Biochemist: The target is a DUF2384 domain-containing protein from Vibrio.

Target sequence: MDKTKQNATELLTQWGASAAQIESIFHLDSDDSLQTRVNLLFSISDCLHLLYRDENTRNRYMLAKNNGPYFEGRKPLEIIASGKMEDLTEVHARIRMMVCI

Starting nanobody: QVQLVESGGGLVQAGGSLRLACIASGRTFGIYNMAWFRQAPGKEREFVAAIILSSGSAYYGESVKGRFTISRDNAKNTVYLQMNRLKPEDTAVYFCAAREARLFVLEDEVFYDFWGQGTQVTVSS

The predicted pose of the binder on its target:
Amino acid sequence: MDKTKQNATELLTQWGASAAQIESIFHLDSDDSLQTRVNLLFSISDCLHLLYRDENTRNRYMLAKNNGPYFEGRKPLEIIASGKMEDLTEVHARIRMMVCI
Amino acid sequence: QVQLVESGGGLVQAGGSLRLACIASGRTFGIYNMAWFRQAPGKEREFVAAIILSSGSAYYGESVKGRFTISRDNAKNTVYLQMNRLKPEDTAVYFCAAREARLFVLEDEVFYDFWGQGTQVTVSS
Repeated sequence: MDKTKQNATELLTQWGASAAQIESIFHLDSDDSLQTRVNLLFSISDCLHLLYRDENTRNRYMLAKNNGPYFEGRKPLEIIASGKMEDLTEVHARIRMMVCI
Repeated sequence: QVQLVESGGGLVQAGGSLRLACIASGRTFGIYNMAWFRQAPGKEREFVAAIILSSGSAYYGESVKGRFTISRDNAKNTVYLQMNRLKPEDTAVYFCAAREARLFVLEDEVFYDFWGQGTQVTVSS
């Protein structure tokens, strides 16, 4: 799969992101920052595939309230929709950590 | 492979209390957490409470926080829901649910693998 902005937009839509959320995730970034964000989004998707075999669970994960550490009842999608690289990076790290347990 | 059986439902006056129990049987070794959901007529199923069996950490829906307490007895494979200061709005069928996946998404019914048949709770005014 090509790791492009278009394919990442499709992934975000599949997770239930609104057009406004997708715009926020990608807006104000340089081309270098854009590819980093795209790579992180696909890495989250890869982690979810390793964690959950059920497609419905994977598609709902980012939109569902998460009661784990760091998330504390927030929806991961709302956190990354801030547009801050720090938020996307931390959400990715927290999901990736679950692959190791 | 896991069966869940709820008990303790019934009719109670507003302000009263009920205690629900959910007994898990079968291959219970792998259960990560258990939860209570409820469904009133004509409404979507609503998260009530969840408990992580290994730690005893408990989580509550906003509408029941401070009034309901979830607890577990791992030796009996049983989870309890103590419901205090009941309101007519608490009237619903209460379902026990369980999940094997180690997942912190506790409030969404989609993430639960096993379900009980439900027990009716009716709170009269």

All structures and binding effects here are computed, not measured.

Numbering sequentially along each chain, what is the expected effect of E107L, in the binder's CDR3 loop?

Structural biologist: It is expected to diminish binding, so the starting design remains the reference. Binder E107 hydrogen-bonds to N67 in a target loop, which a leucine side chain cannot do. That may explain the loss, though the variant cannot be placed reliably.

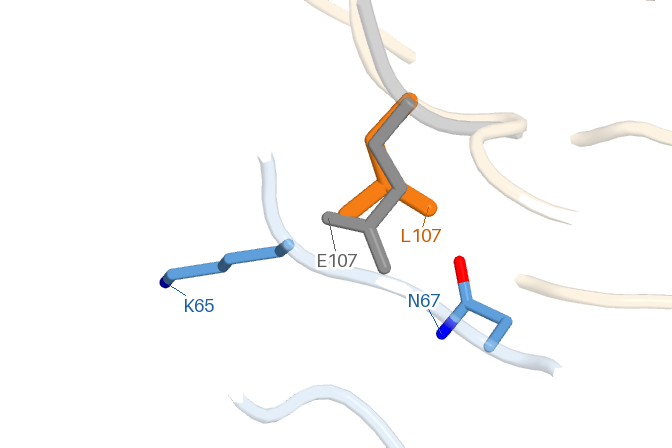
E107L beside target K65 and N67, with the old side chain gray, the new one orange and target residues blue. These views use one predicted model apiece and draw its polar contacts as dashes; the text goes by what most predictions agree on, which may be fewer bonds.

Biochemist: Is binding enhanced by the binder's V110Y substitution?

Structural biologist: Yes, it is predicted to be, and this becomes the reference. Valine rests against target R60. Tyrosine keeps that contact and reaches N56 on the same helix, packing and hydrogen-bonding there. Its length and hydroxyl probably outweigh binder V105 losing touch with target N66.

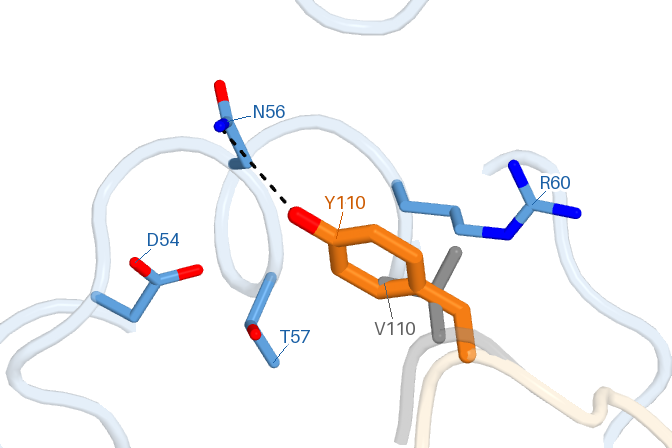
V110Y with target D54, N56, T57 and R60.

Biochemist: What would you expect A101K with D108L to do to binding strength?

Structural biologist: Probably weaken it greatly, and no dependable pose is predicted. Binder A101 has no steady partner, but D108 lies against target R60 and A64 and forms a salt bridge with the arginine. Losing that charge pairing is the likelier cause.

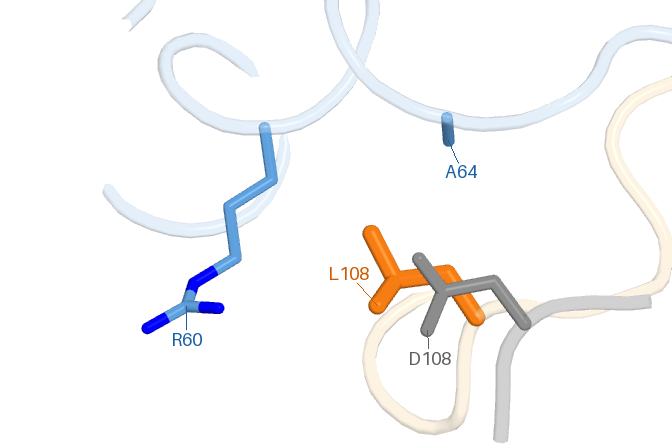
D108L with target R60 and A64.

Biochemist: What is the expected effect of L103Q with F104Y?

Structural biologist: They are expected to enhance binding greatly, and both join the reference. Binder position 103 gives up packing on target Y52 and only grazes M98. Like phenylalanine, Y104 lies against target N67, G68, P69 and M98, bonding backbone to backbone with N67. Binder Y110 gains a backbone hydrogen bond to target T57, while D108 keeps its salt bridge but loses packing on R60. Both substitutions add polarity, which may suit partly exposed sites, but neither can be credited alone.

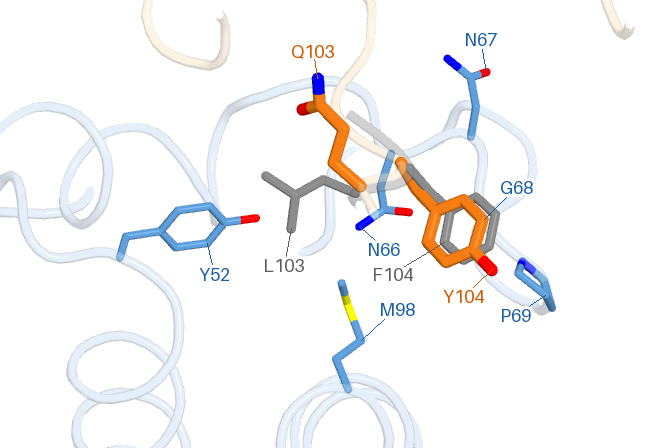
L103Q and F104Y with target Y52, N67, G68, P69 and M98.

Biochemist: Does L106F with D108L enhance binding?

Structural biologist: No, predicted binding is sharply diminished. In the reference, binder L106 touches target N67 and D108 pairs with target R60; the variant's placement is uncertain. D108L has now appeared in two heavy losses, which casts suspicion on removing the acid.

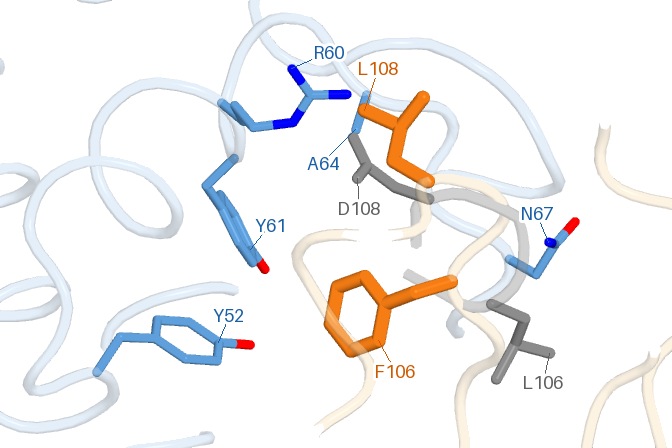
L106F and D108L laid onto the reference pose, with target R60, A64 and N67.

Biochemist: What should Y104Q with F111I do to binding strength?

Structural biologist: Probably weaken it severely, with no trustworthy pose computed. Binder Y104 covers the target loop from N67 to P69, while F111 nestles among target Y52, T57, R60 and Y61. Glutamine and isoleucine presumably cannot replace those broad aromatic faces, though their effects cannot be separated.

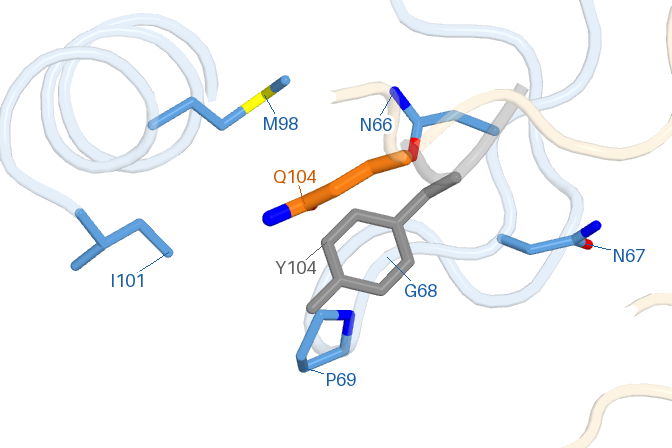
Y104Q with target N67, G68, P69 and M98.

Biochemist: What effect is expected from D108E with F111D?

Structural biologist: Binding is expected to fall steeply, and the new contacts are uncertain. Glutamate preserves the charge that pairs with target R60, but lengthens the side chain. Aspartate puts a small charged group where the binder's ring meets target Y52 and Y61, plausibly the costlier change.

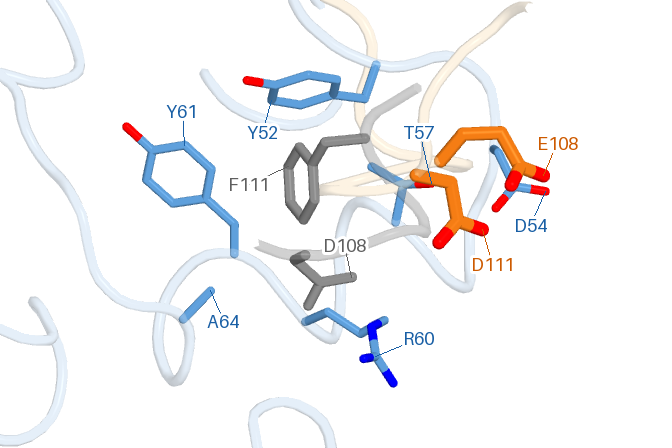
D108E and F111D laid onto the reference pose, with target Y52, T57, R60 and Y61.

Biochemist: Is binding enhanced by E107T with D108E?

Structural biologist: No, it is greatly diminished in the prediction. Binder E108 still forms the salt bridge with target R60 and also touches A64, while T107 loses glutamate's faint contacts with target K65 and N67. These small shifts do not explain so large a drop, but keeping the salt bridge is evidently not enough.

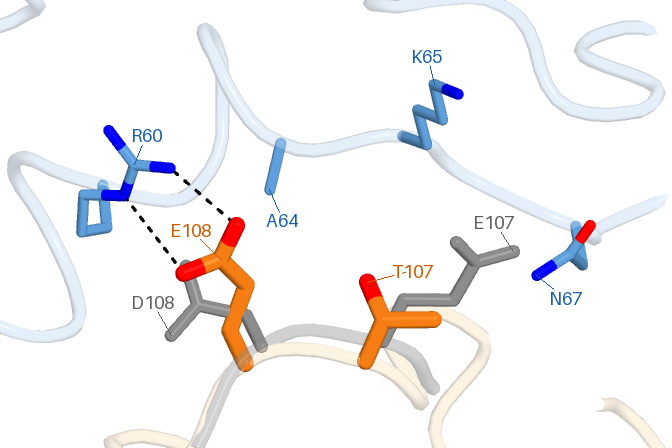
E107T and D108E with target R60, A64, K65 and N67.

Biochemist: What would you expect V105F with F111Y to do?

Structural biologist: I would expect much weaker binding. Binder V105 and F111 both press against target Y61, so enlarging them together may crowd a shared surface. Without a reliable pose for the variant, that remains an inference.

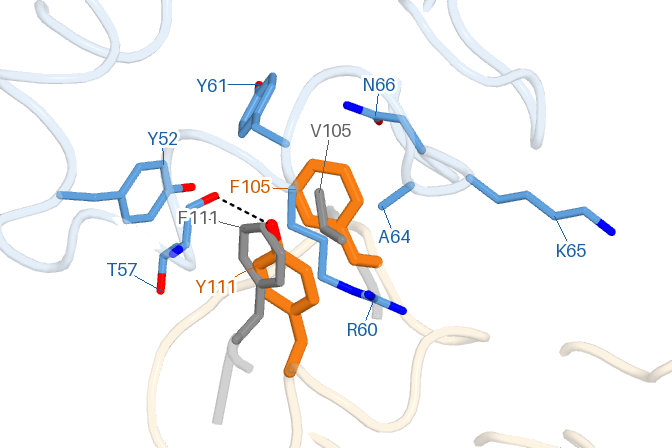
V105F and F111Y with target Y52, R60, Y61 and A64.

Biochemist: What is the expected effect of A101P with V105L?

Structural biologist: They are expected to diminish binding greatly. Binder P101, like alanine, has no steady contact, and L105 keeps target Y61 while adding N66. Binder D108 gains target A64, and Y110 trades its backbone bond to target T57 for packing there and a hydrogen bond to D54. However, binder F111 loses target Y52 and Y61. Either proline's rigidity or leucine's bulk might shift the loop and unseat that ring.

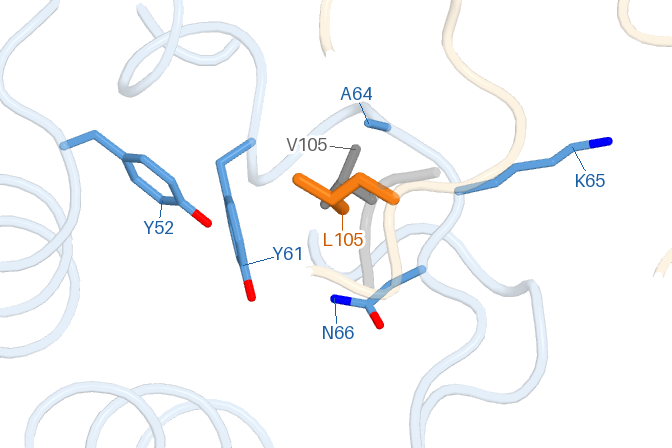
V105L with target Y52, Y61, A64 and N66.

Biochemist: Does A101K with L106F enhance binding?

Structural biologist: Yes, modelled binding is enhanced, and this variant becomes the reference. Binder K101 has no steady partner, F106 meets target N67 as leucine does, and V105 gains target A64. The added packing may help, though neither substitution is isolated. Each appears earlier in a losing pair with D108L, which strengthens the case against D108L.

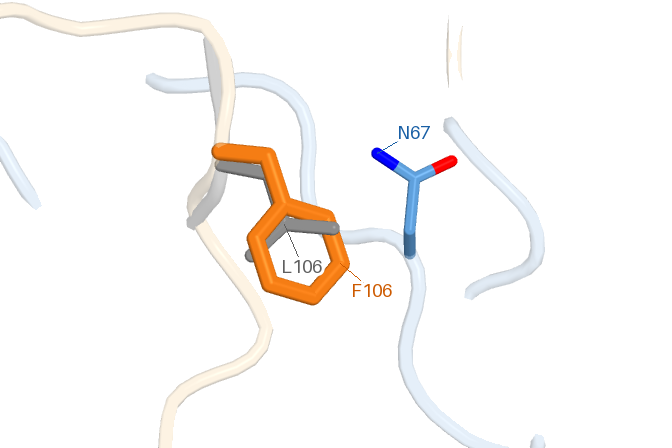
L106F with target N67.

Biochemist: What should F111S do to binding strength?

Structural biologist: Probably weaken it drastically, and the prediction settles on no clear pose. Serine is too small and polar to reproduce the ring's packing against target Y52, T57, R60 and Y61. As a lone substitution, it points directly to binder F111 as an anchor.

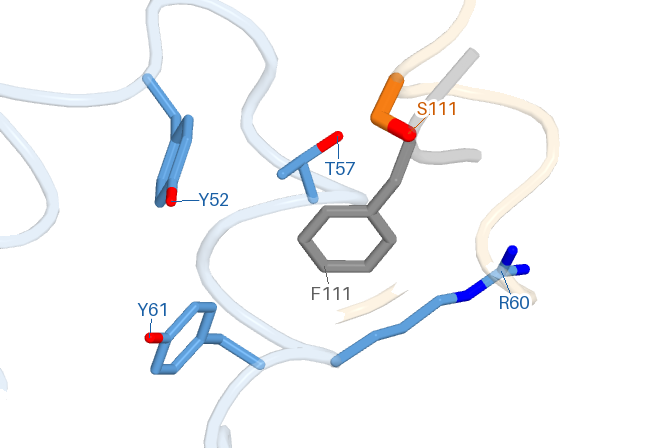
F111S with target Y52, T57, R60 and Y61.

Biochemist: What effect is expected from R99M with Y110G?

Structural biologist: Binding is expected to diminish greatly. Binder position 99 loses a glancing contact with target Y52, which binder K101 now touches. G110 retains the backbone bond to target T57 but has no side chain to lay against N56 and R60. That lost packing, perhaps with added flexibility, seems the likelier cause.

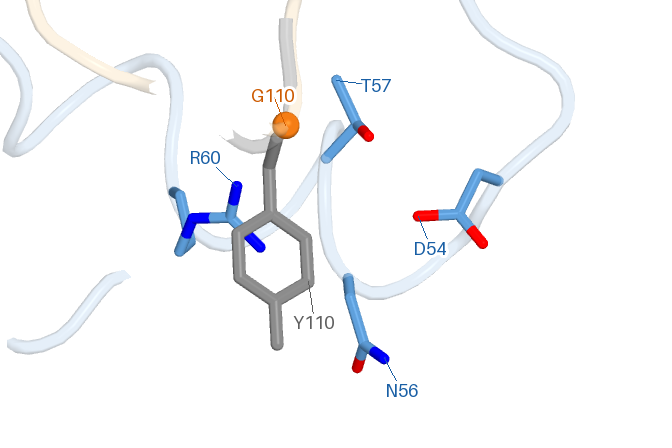
Y110G with target D54, N56, T57 and R60.

Biochemist: Is binding enhanced by Y104A with F111W?

Structural biologist: No, it is predicted to be far weaker, with no convincing placement. Alanine removes the binder ring covering target N67, G68, P69 and M98. Tryptophan stays aromatic but may be too large beside target Y52 and Y61. Either could account for the loss.

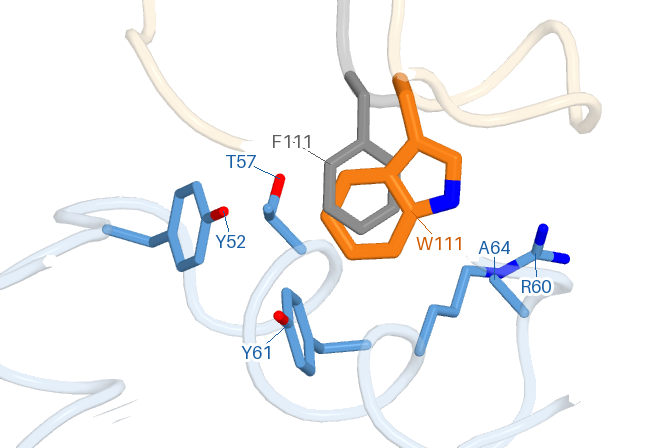
F111W with target Y52, T57, R60, Y61 and A64.

Biochemist: What would you expect from D108K with Y110I?

Structural biologist: Probably much weaker binding, and the computed pose is unreliable. Lysine puts a positive charge where the binder's acid pairs with target R60, inviting repulsion. Isoleucine also removes the ring lying against target N56 and R60, so both may disturb the hold on that helix.

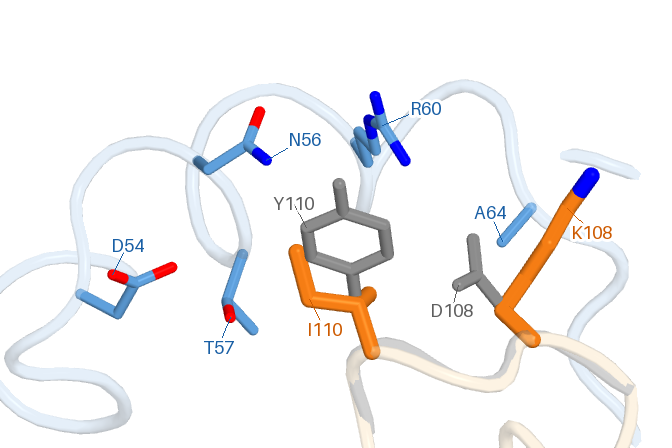
D108K and Y110I with target N56, T57, R60 and A64.

Biochemist: What is the expected effect of Y104F with E107A?

Structural biologist: They are expected to diminish binding greatly. Binder F104 keeps tyrosine's packing and backbone bond, while A107 loses only light contacts with target K65 and N67. The contacts leave the size of the drop unexplained; the hydroxyl, the negative charge or both may matter.

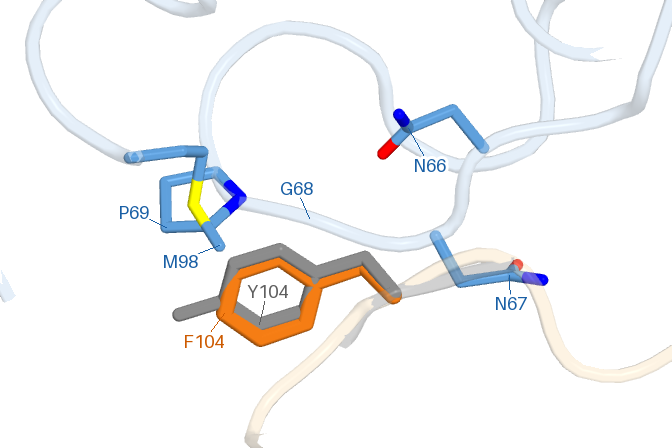
Y104F with target N67, G68, P69 and M98.

Biochemist: Which design comes out best overall?

Structural biologist: The one carrying A101K, L103Q, F104Y, L106F and V110Y, all in CDR3. It is predicted to bind far better than the starting nanobody, with a confidently modelled interface.

Final sequence: QVQLVESGGGLVQAGGSLRLACIASGRTFGIYNMAWFRQAPGKEREFVAAIILSSGSAYYGESVKGRFTISRDNAKNTVYLQMNRLKPEDTAVYFCAAREKRQYVFEDEYFYDFWGQGTQVTVSS

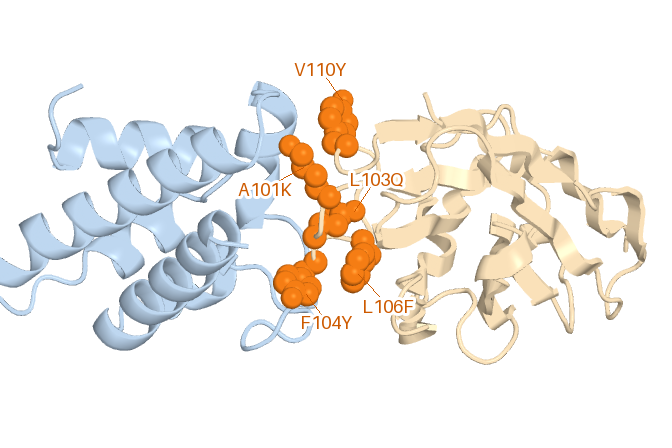
The final complex, with the target pale blue, the binder pale orange and side chains that differ from the start as orange spheres.

Biochemist: So what does this target want from a binder?

Structural biologist: Around the target helix bearing R60 and Y61, the predictions favor phenylalanine at binder position 111, tyrosine at 110, a short acid at 108 to pair with R60, and a compact valine at 105. Single substitutions support the choices at 110 and 111; those at 105 and 108 rest on paired changes.

On the target loop around N67, they favor tyrosine at binder position 104, with its backbone hydrogen bond, and glutamate at 107, since every variant replacing it fares worse. Binder F106 and Y59 also meet target N67, and binder R102 touches target I101. The binder's K101 and Q103 accompany gains, but their own contributions are unknown.

The predictions argue against removing either acid or stripping the rings at 104, 110 and 111. Even conservative changes such as D108E, V105L and F111Y deserve caution, as they appear only in variants predicted to bind far more weakly.